Scientist: The target is a poly(3-hydroxyalkanoate) depolymerase from Cellvibrionaceae: MGLQIHVARKPDSSERPLLLFNGIGANLEILIPLMQELKGIECITFDMPGIGLSEVPRLPMRFKALAKLSAQILDHFGYGQVDALGVSWGGAMAQEFAHRHHKRCQNLILAATSAGAIMVPGKPSVFMKLTNPKRYFDKDYLKDIAQHIYGGELRKDPELMNEYTERVRPPKSSQGYLYQLYAGAYWTSIHWLHKLPQPTLILAGTDDPLVPVVNARILHSRIPNSQLIEIDCGHLLLMTKMSEVAPMITDFLTYSNPAVKLAVVH

The starting nanobody is: EVQLVESGGGLVQAGGSLRLSCAASGSTFNIYIMGWYRQAPGKQRVVVASIDTYGNTSYSNSVKGRFTISRDNAKNTVYLQMNSLKPEDTAVYYCWLEDYFGNEYWGQGTQVTVSS

The predicted pose of the binder on its target:
Amino acid sequence: MGLQIHVARKPDSSERPLLLFNGIGANLEILIPLMQELKGIECITFDMPGIGLSEVPRLPMRFKALAKLSAQILDHFGYGQVDALGVSWGGAMAQEFAHRHHKRCQNLILAATSAGAIMVPGKPSVFMKLTNPKRYFDKDYLKDIAQHIYGGELRKDPELMNEYTERVRPPKSSQGYLYQLYAGAYWTSIHWLHKLPQPTLILAGTDDPLVPVVNARILHSRIPNSQLIEIDCGHLLLMTKMSEVAPMITDFLTYSNPAVKLAVVH
Amino acid sequence: EVQLVESGGGLVQAGGSLRLSCAASGSTFNIYIMGWYRQAPGKQRVVVASIDTYGNTSYSNSVKGRFTISRDNAKNTVYLQMNSLKPEDTAVYYCWLEDYFGNEYWGQGTQVTVSS
């Protein structure tokens, strides 16, 4: 593709790497703690075009083109088949990747996400705050609105809020953020979710004001080989409930592998 | 793994300047923070300056305003411009980096001697 893409890889012993797709506007440093907590799982993630340290493309890219870019990144590192995880906006990316590149994607994990354009919306006030990229350029603004946008444990834990804001890095410009909004415009998976062949783990927060939990229930009803875990938390479940969800992810990836069936201890 | 190669040390008179360089090679895509430590004779190794991939810098109080750290991400190279050098800056200067996953890598050290 010729774009300069910022990548982070955690080497490990797993048969396949886990490809992680981040939320809208989010730099890859936000995912590093989760990658560390996924013991025994090789991980790869990257900053989307125009996000973090990745180059801003000349033209905006839709999810189809971003899925092709993802496959090219995997080719560069010599990966064949991977597992995929997507959170929020990255959950749409993970669905698109699993659909278009189904031979490259063995297992699928969807966190705090929806089927796109037919999503059951959150509150209008939450949406208005989300569309403002200021939360990535102004840490005081982010702290001010975070409890309204993300819900959950951030309302009650200022140390956790500080930890999150210290990992947020502004993009070079708001252009990449706007391009990510464009990528998701009118996108939906609702008409092909039933065709997804991958074993799928769906993780959702019951206190998520941005992506209400009913969206995860819709995904579960449509994806044939799926399981849903609802967690008492907000939108940032991978950070705020990391100690609980990381083992769930690791177990899912380990025991959905046909070569590693039944090392299960009851 | 990552290897660090330092250069630029030497002898200089007080008030003078030196520029240290350190190039990282090997598996360099995970580099998060690069920086410099120093160890004066009989003292513990202490931080001098650091810089992350986004260019955010940190300096010890003893060098603020005199030393400038900079970084070339394309070359995986960190620089320390040392101005207004004092005899108490005499030390072995070590290049250091930390990757995203907490692994630390150290250079062999380069001697800086500031004569009065």

Where do they meet?

Colleague: The site spans the target's strand residues Val7 to Lys10, helical residues including Leu28, Glu29, Ile32, Met35, Gln36 and Phe77, and loop residues including His6, Leu53 and Arg169. Numbering is sequential along each chain. Every structure and binding verdict here is computed, not measured.

Scientist: Round one mutates the nanobody with Tyr54Asn and Gly102Thr. Claim: the variant binds about as well as the start. True or false?

Colleague: False; predicted binding is far worse, with no reliable pose. In CDR2, Tyr54 hydrogen-bonds to the target's Glu29 and rests against its Leu53 and Arg169. Asparagine probably lacks the reach, though threonine could also constrain CDR3, where Gly102 grazes the target's Gln36.

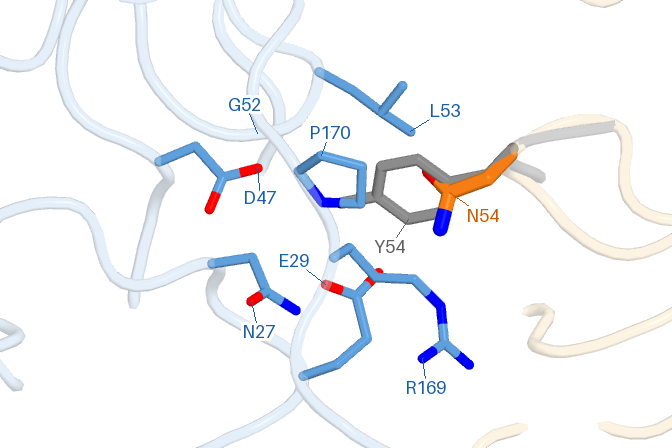
Tyr54Asn overlaid on the earlier pose near target Glu29, Leu53 and Arg169, with the old side chain gray, the new orange and target residues blue. The close-ups each come from a single predicted structure, whose polar contacts are dashed; the description keeps to bonds found in a majority of the models.

Scientist: Do Thr53Asn and Phe101Asp enhance binding?

Colleague: No, the prediction is greatly diminished, and the pose uncertain. Thr53 in CDR2 only brushes the target, but Phe101 in CDR3 nestles against target Arg9, Lys10, Ile32, Met35 and Gln36. Trading that broad ring for a small charge is the likelier problem.

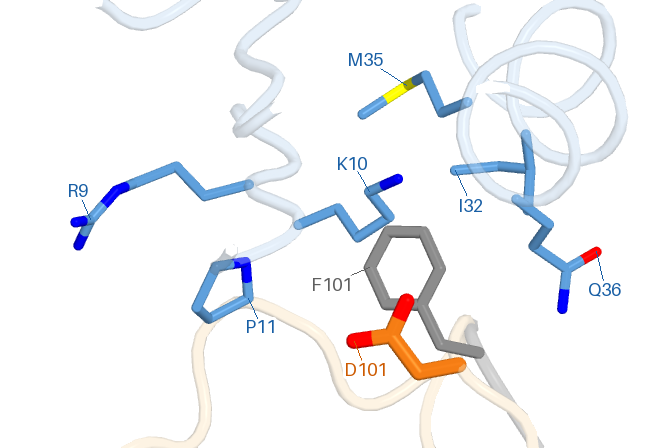
Phe101Asp overlaid on the earlier pose near target Lys10, Ile32 and Met35.

Scientist: I only have budget for improvements. Does Phe29Asp with Asn30Ser qualify?

Colleague: It qualifies; predicted binding goes up, making this the working design. In CDR1, Phe29 leans on the target's Arg9, whereas aspartate forms a salt bridge with it. Ser30 keeps the asparagine's hydrogen bond to that arginine's backbone. The charge pairing plausibly helps, though neither mutation appears alone.

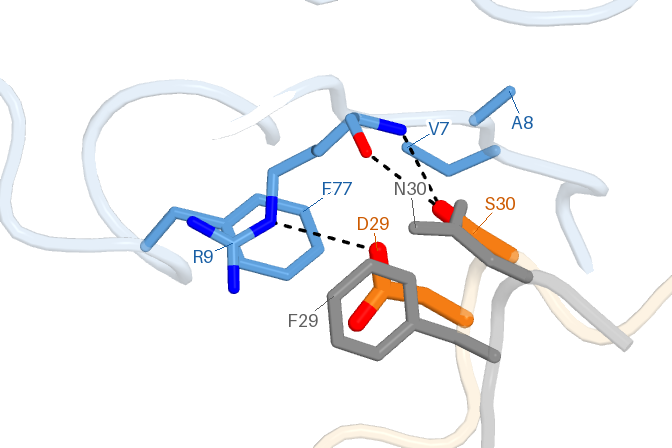
Phe29Asp and Asn30Ser beside target Val7, Ala8, Arg9 and Phe77.

Scientist: Do Ser30Tyr and Thr53Ser weaken binding?

Colleague: Yes, severely, in the prediction, and no clear pose emerges. Ser30 sits against the target's backbone at Arg9, where tyrosine may be too bulky. Thr53 has little contact to lose.

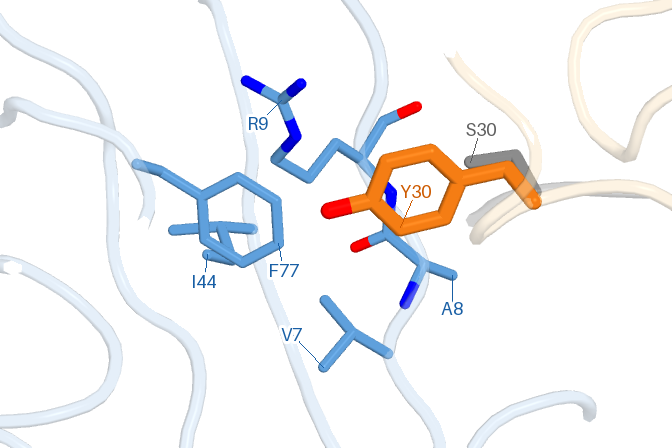
Ser30Tyr overlaid on the earlier pose near target Val7, Ala8 and Arg9.

Scientist: Where does a variant with Asp29Ser, Ser30Tyr, Ile31Asp and Glu104Asp land?

Colleague: Far below the working design in predicted binding, without a dependable pose. It removes the charge paired with target Arg9 and again enlarges position 30; either could matter. The nanobody's Ile31 and Glu104 have no stable contacts to lose.

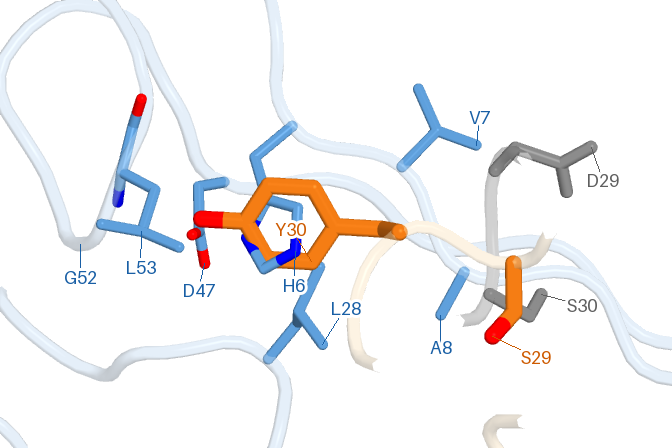
Ser30Tyr and Asp29Ser overlaid on the earlier pose, with target His6, Val7 and Ala8.

Scientist: Is Phe101Leu harmful or helpful?

Colleague: Very harmful, by prediction; the complex no longer settles. Leucine is still hydrophobic, so greasiness alone seems insufficient. The flat ring probably spans from the target's Arg9 and Lys10 to its Ile32 and Met35 as a branched chain cannot.

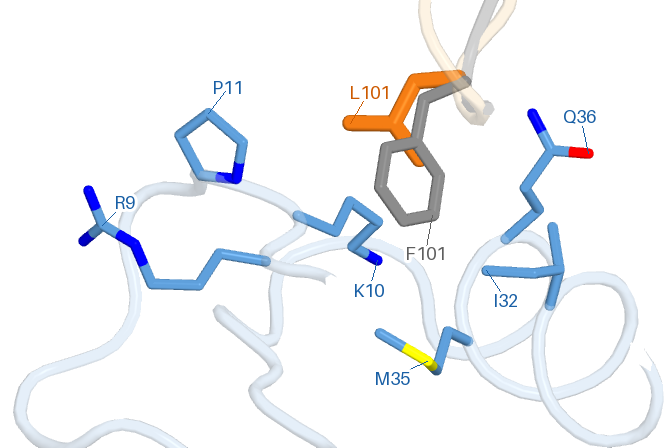
Phe101Leu overlaid on the earlier pose near target Arg9, Lys10, Ile32 and Met35.

Scientist: Claim: Ser30Gly, Tyr54Phe, Tyr100Arg and Phe101His together leave binding about equal. True or false?

Colleague: False; modelled binding is much worse, with no trustworthy placement. Tyr54 and CDR3's Tyr100 both hydrogen-bond to target Glu29, and both hydroxyls go. Arginine also brings charge where Tyr100 touches the target's nonpolar Ala8, Leu28 and Ile32. With positions 30 and 101 changing too, blame can't be assigned.

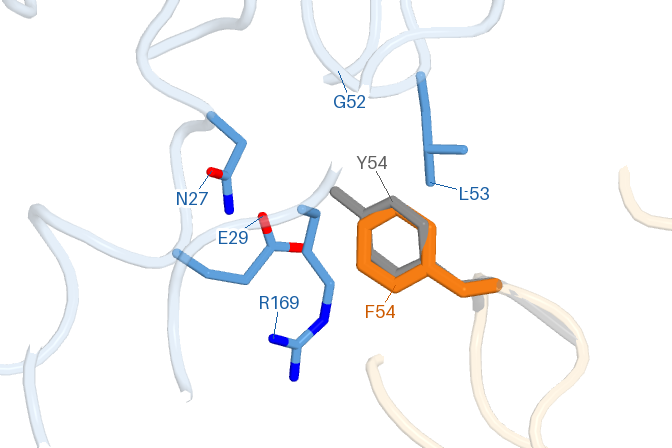
Tyr54Phe overlaid on the earlier pose near target Glu29, Leu53 and Arg169.

Scientist: Is binding enhanced by Thr53Leu with Phe101Glu?

Colleague: No, it is predicted to fall steeply, leaving the pose unresolved. Glutamate might seem suited to the target's Arg9 and Lys10, but likely serves its Ile32 and Met35 poorly. The larger leucine in CDR2 could contribute too.

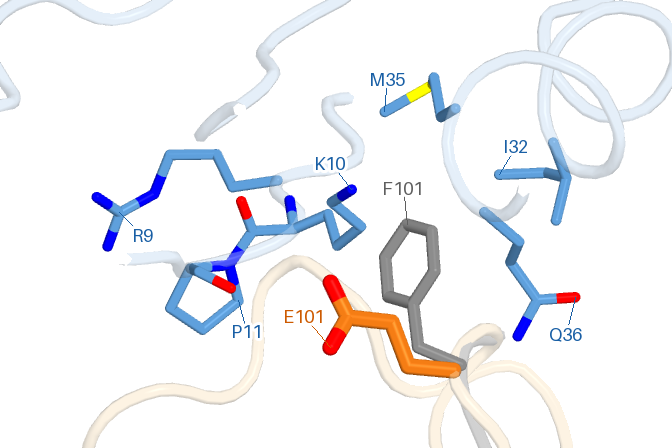
Phe101Glu overlaid on the earlier pose near target Arg9, Lys10, Ile32 and Met35.

Scientist: Do Tyr54Arg and Tyr100Ser earn a place in my budget?

Colleague: They don't; expected binding plunges, and no convincing pose remains. Serine is probably too short to cover the target's Leu28 and Ile32, while arginine at 54 may be repelled by target Arg169.

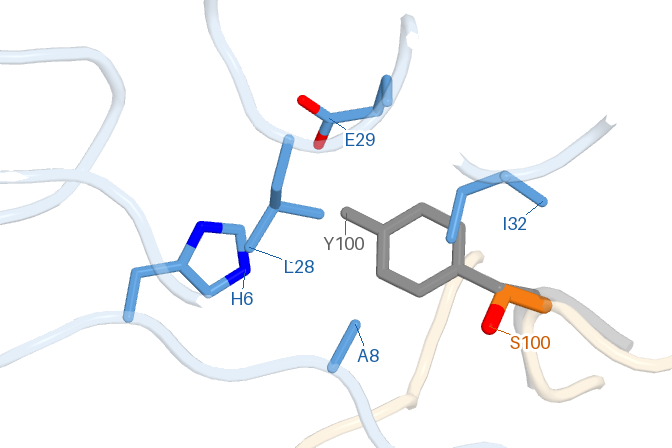
Tyr100Ser overlaid on the earlier pose near target Leu28, Glu29 and Ile32.

Scientist: Do Asp29Glu, Ser30Met, Tyr54Asp and Tyr100Met weaken binding?

Colleague: Yes, greatly, as modelled, with no settled pose. Position 29 keeps its charge, but position 30 grows, both tyrosines bonding to target Glu29 disappear, and Asp54 could repel that glutamate. Their effects can't be separated.

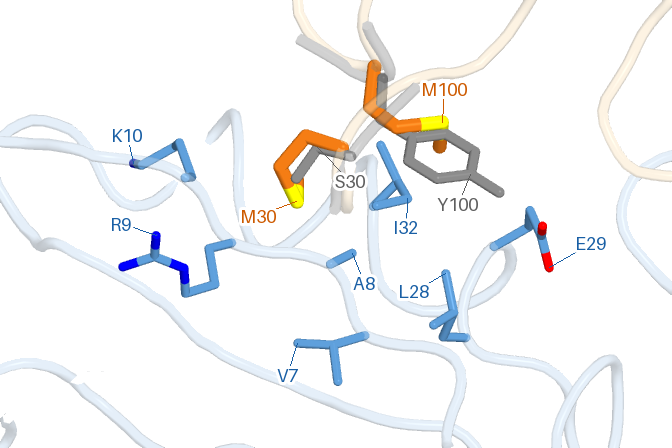
Tyr100Met and Ser30Met overlaid on the earlier pose near target Arg9, Leu28, Glu29 and Ile32.

Scientist: Where does Tyr100Met land by itself?

Colleague: Far below the working design in the prediction, lacking a credible pose. Methionine is hydrophobic, but has neither a ring to lay against target Leu28 and Ile32 nor a hydroxyl for target Glu29. Either or both may be needed.

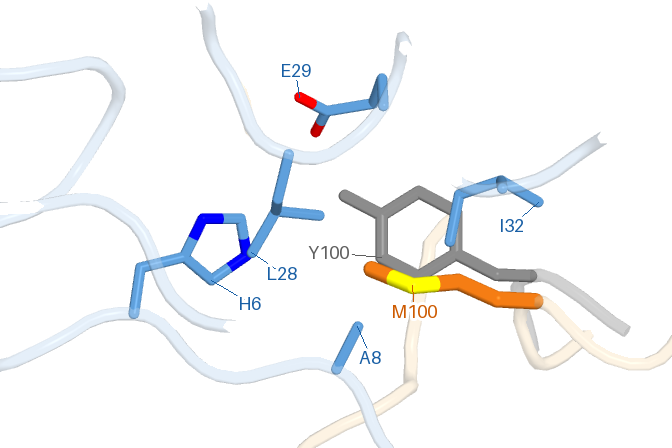
Tyr100Met overlaid on the earlier pose near target Ala8, Leu28, Glu29 and Ile32.

Scientist: Are Asp29Trp and Tyr54Asn harmful or helpful?

Colleague: Strongly harmful, by computation, and the placement is uncertain. Tryptophan cannot form the salt bridge to target Arg9, and asparagine again probably falls short of the tyrosine's contacts with target Glu29, Leu53 and Arg169.

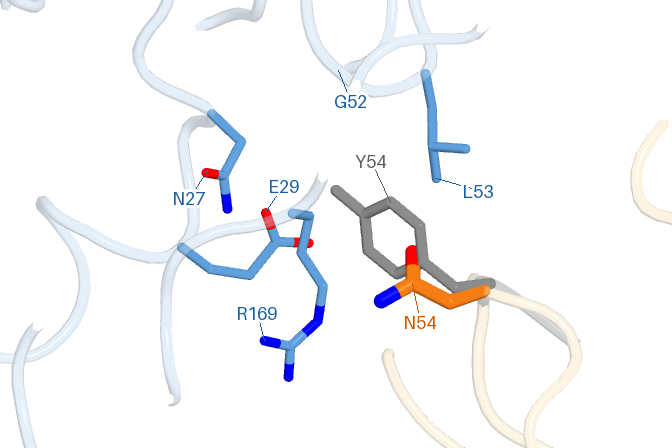
Tyr54Asn overlaid on the earlier pose near target Glu29, Leu53 and Arg169.

Scientist: Claim: with Asp29Tyr and Phe101Leu, binding matches the working design. True or false?

Colleague: False; it is predicted to be far weaker, with no firm pose. Phe101Leu is damaging enough alone, so this says little about tyrosine replacing the charge beside target Arg9.

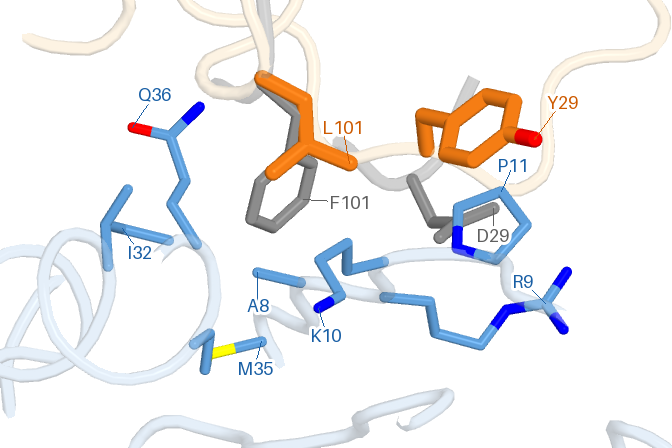
Phe101Leu and Asp29Tyr overlaid on the earlier pose near target Arg9, Ile32 and Met35.

Scientist: Does Thr53Pro enhance binding?

Colleague: Yes, predicted binding is enhanced, and this becomes the working design. Threonine only skims the target's Glu29 and Leu53, whereas proline sits snugly against that leucine. Its rigid ring may also steady CDR2 next to the nanobody's Tyr54.

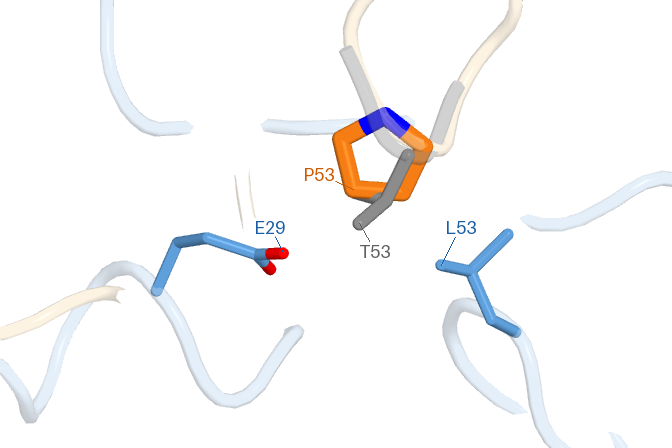
Thr53Pro beside target Glu29 and Leu53.

Scientist: Do Asp29Glu, Asn56Asp, Glu98Lys and Asn103Gln together qualify for my budget?

Colleague: They do; computed binding rises, so all carry forward. In CDR2, Asn56 has no steady contact, but Asp56 forms a salt bridge with target Arg169, as the unchanged Asp52 now does too. The nanobody's Glu29 keeps the aspartate's salt bridge to target Arg9 and its contact with target Phe77. Positions 98 and 103 in CDR3 make no lasting contact before or after. The new bridges plausibly explain the gain, though no mutation is isolated.

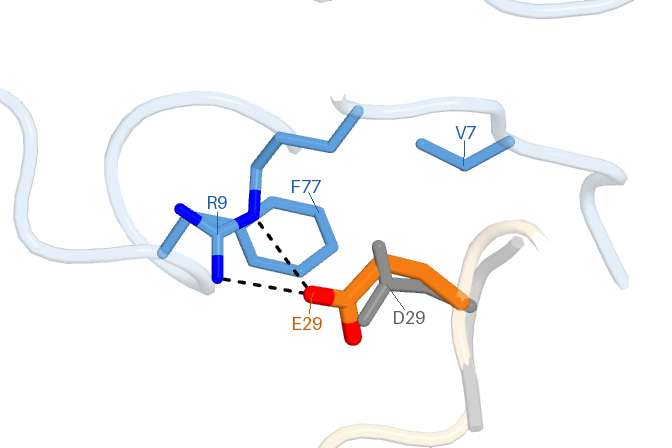
Asp29Glu beside target Val7, Arg9 and Phe77.

Scientist: Do Asp52Ile, Tyr54Phe, Tyr100His and Phe101Ser weaken binding?

Colleague: Yes, the predicted loss is large, and no reliable pose survives. Isoleucine cannot pair with target Arg169, phenylalanine lacks the hydroxyl for target Glu29, and both CDR3 side chains shrink. Any of these could contribute.

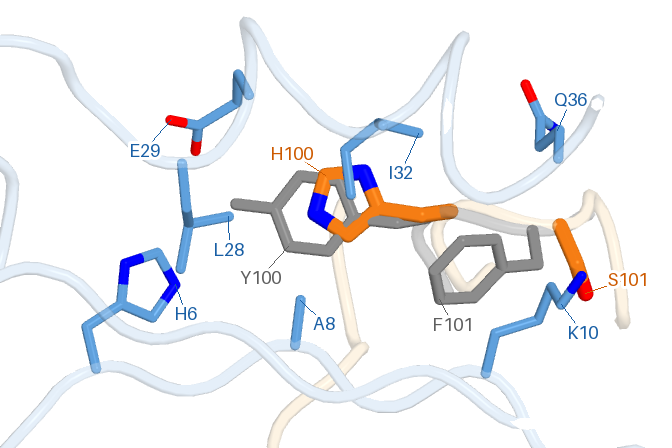
Tyr100His and Phe101Ser overlaid on the earlier pose near target His6, Glu29, Ile32 and Gln36.

Scientist: Which design is best overall?

Colleague: The one from round fifteen, predicted to bind far better than the start, with a moderately confident interface: EVQLVESGGGLVQAGGSLRLSCAASGSTESIYIMGWYRQAPGKQRVVVASIDPYGDTSYSNSVKGRFTISRDNAKNTVYLQMNSLKPEDTAVYYCWLKDYFGQEYWGQGTQVTVSS

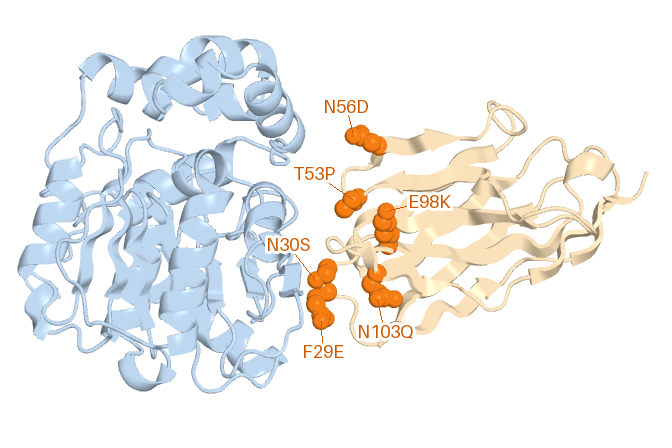
The final complex, target pale blue and binder pale orange, with side chains that differ from the start as orange spheres.

Scientist: So what does this target want?

Colleague: The predictions favor an aromatic core: the nanobody's Phe101 against target Ile32 and Met35, and its Tyr100 and Tyr54 hydrogen-bonding to target Glu29 while covering nearby nonpolar residues. The evidence is most direct at 100 and 101, since Tyr54 only changes alongside other residues.

Around that core, they favor acidic side chains at nanobody position 29 for target Arg9 and at 52 and 56 for target Arg169, proline at 53 against the target's leucine, and a small serine at 30 beside the target's strand. They argue against bulk at 30, though that is never isolated, and against trading the core rings for charged, small or merely hydrophobic side chains.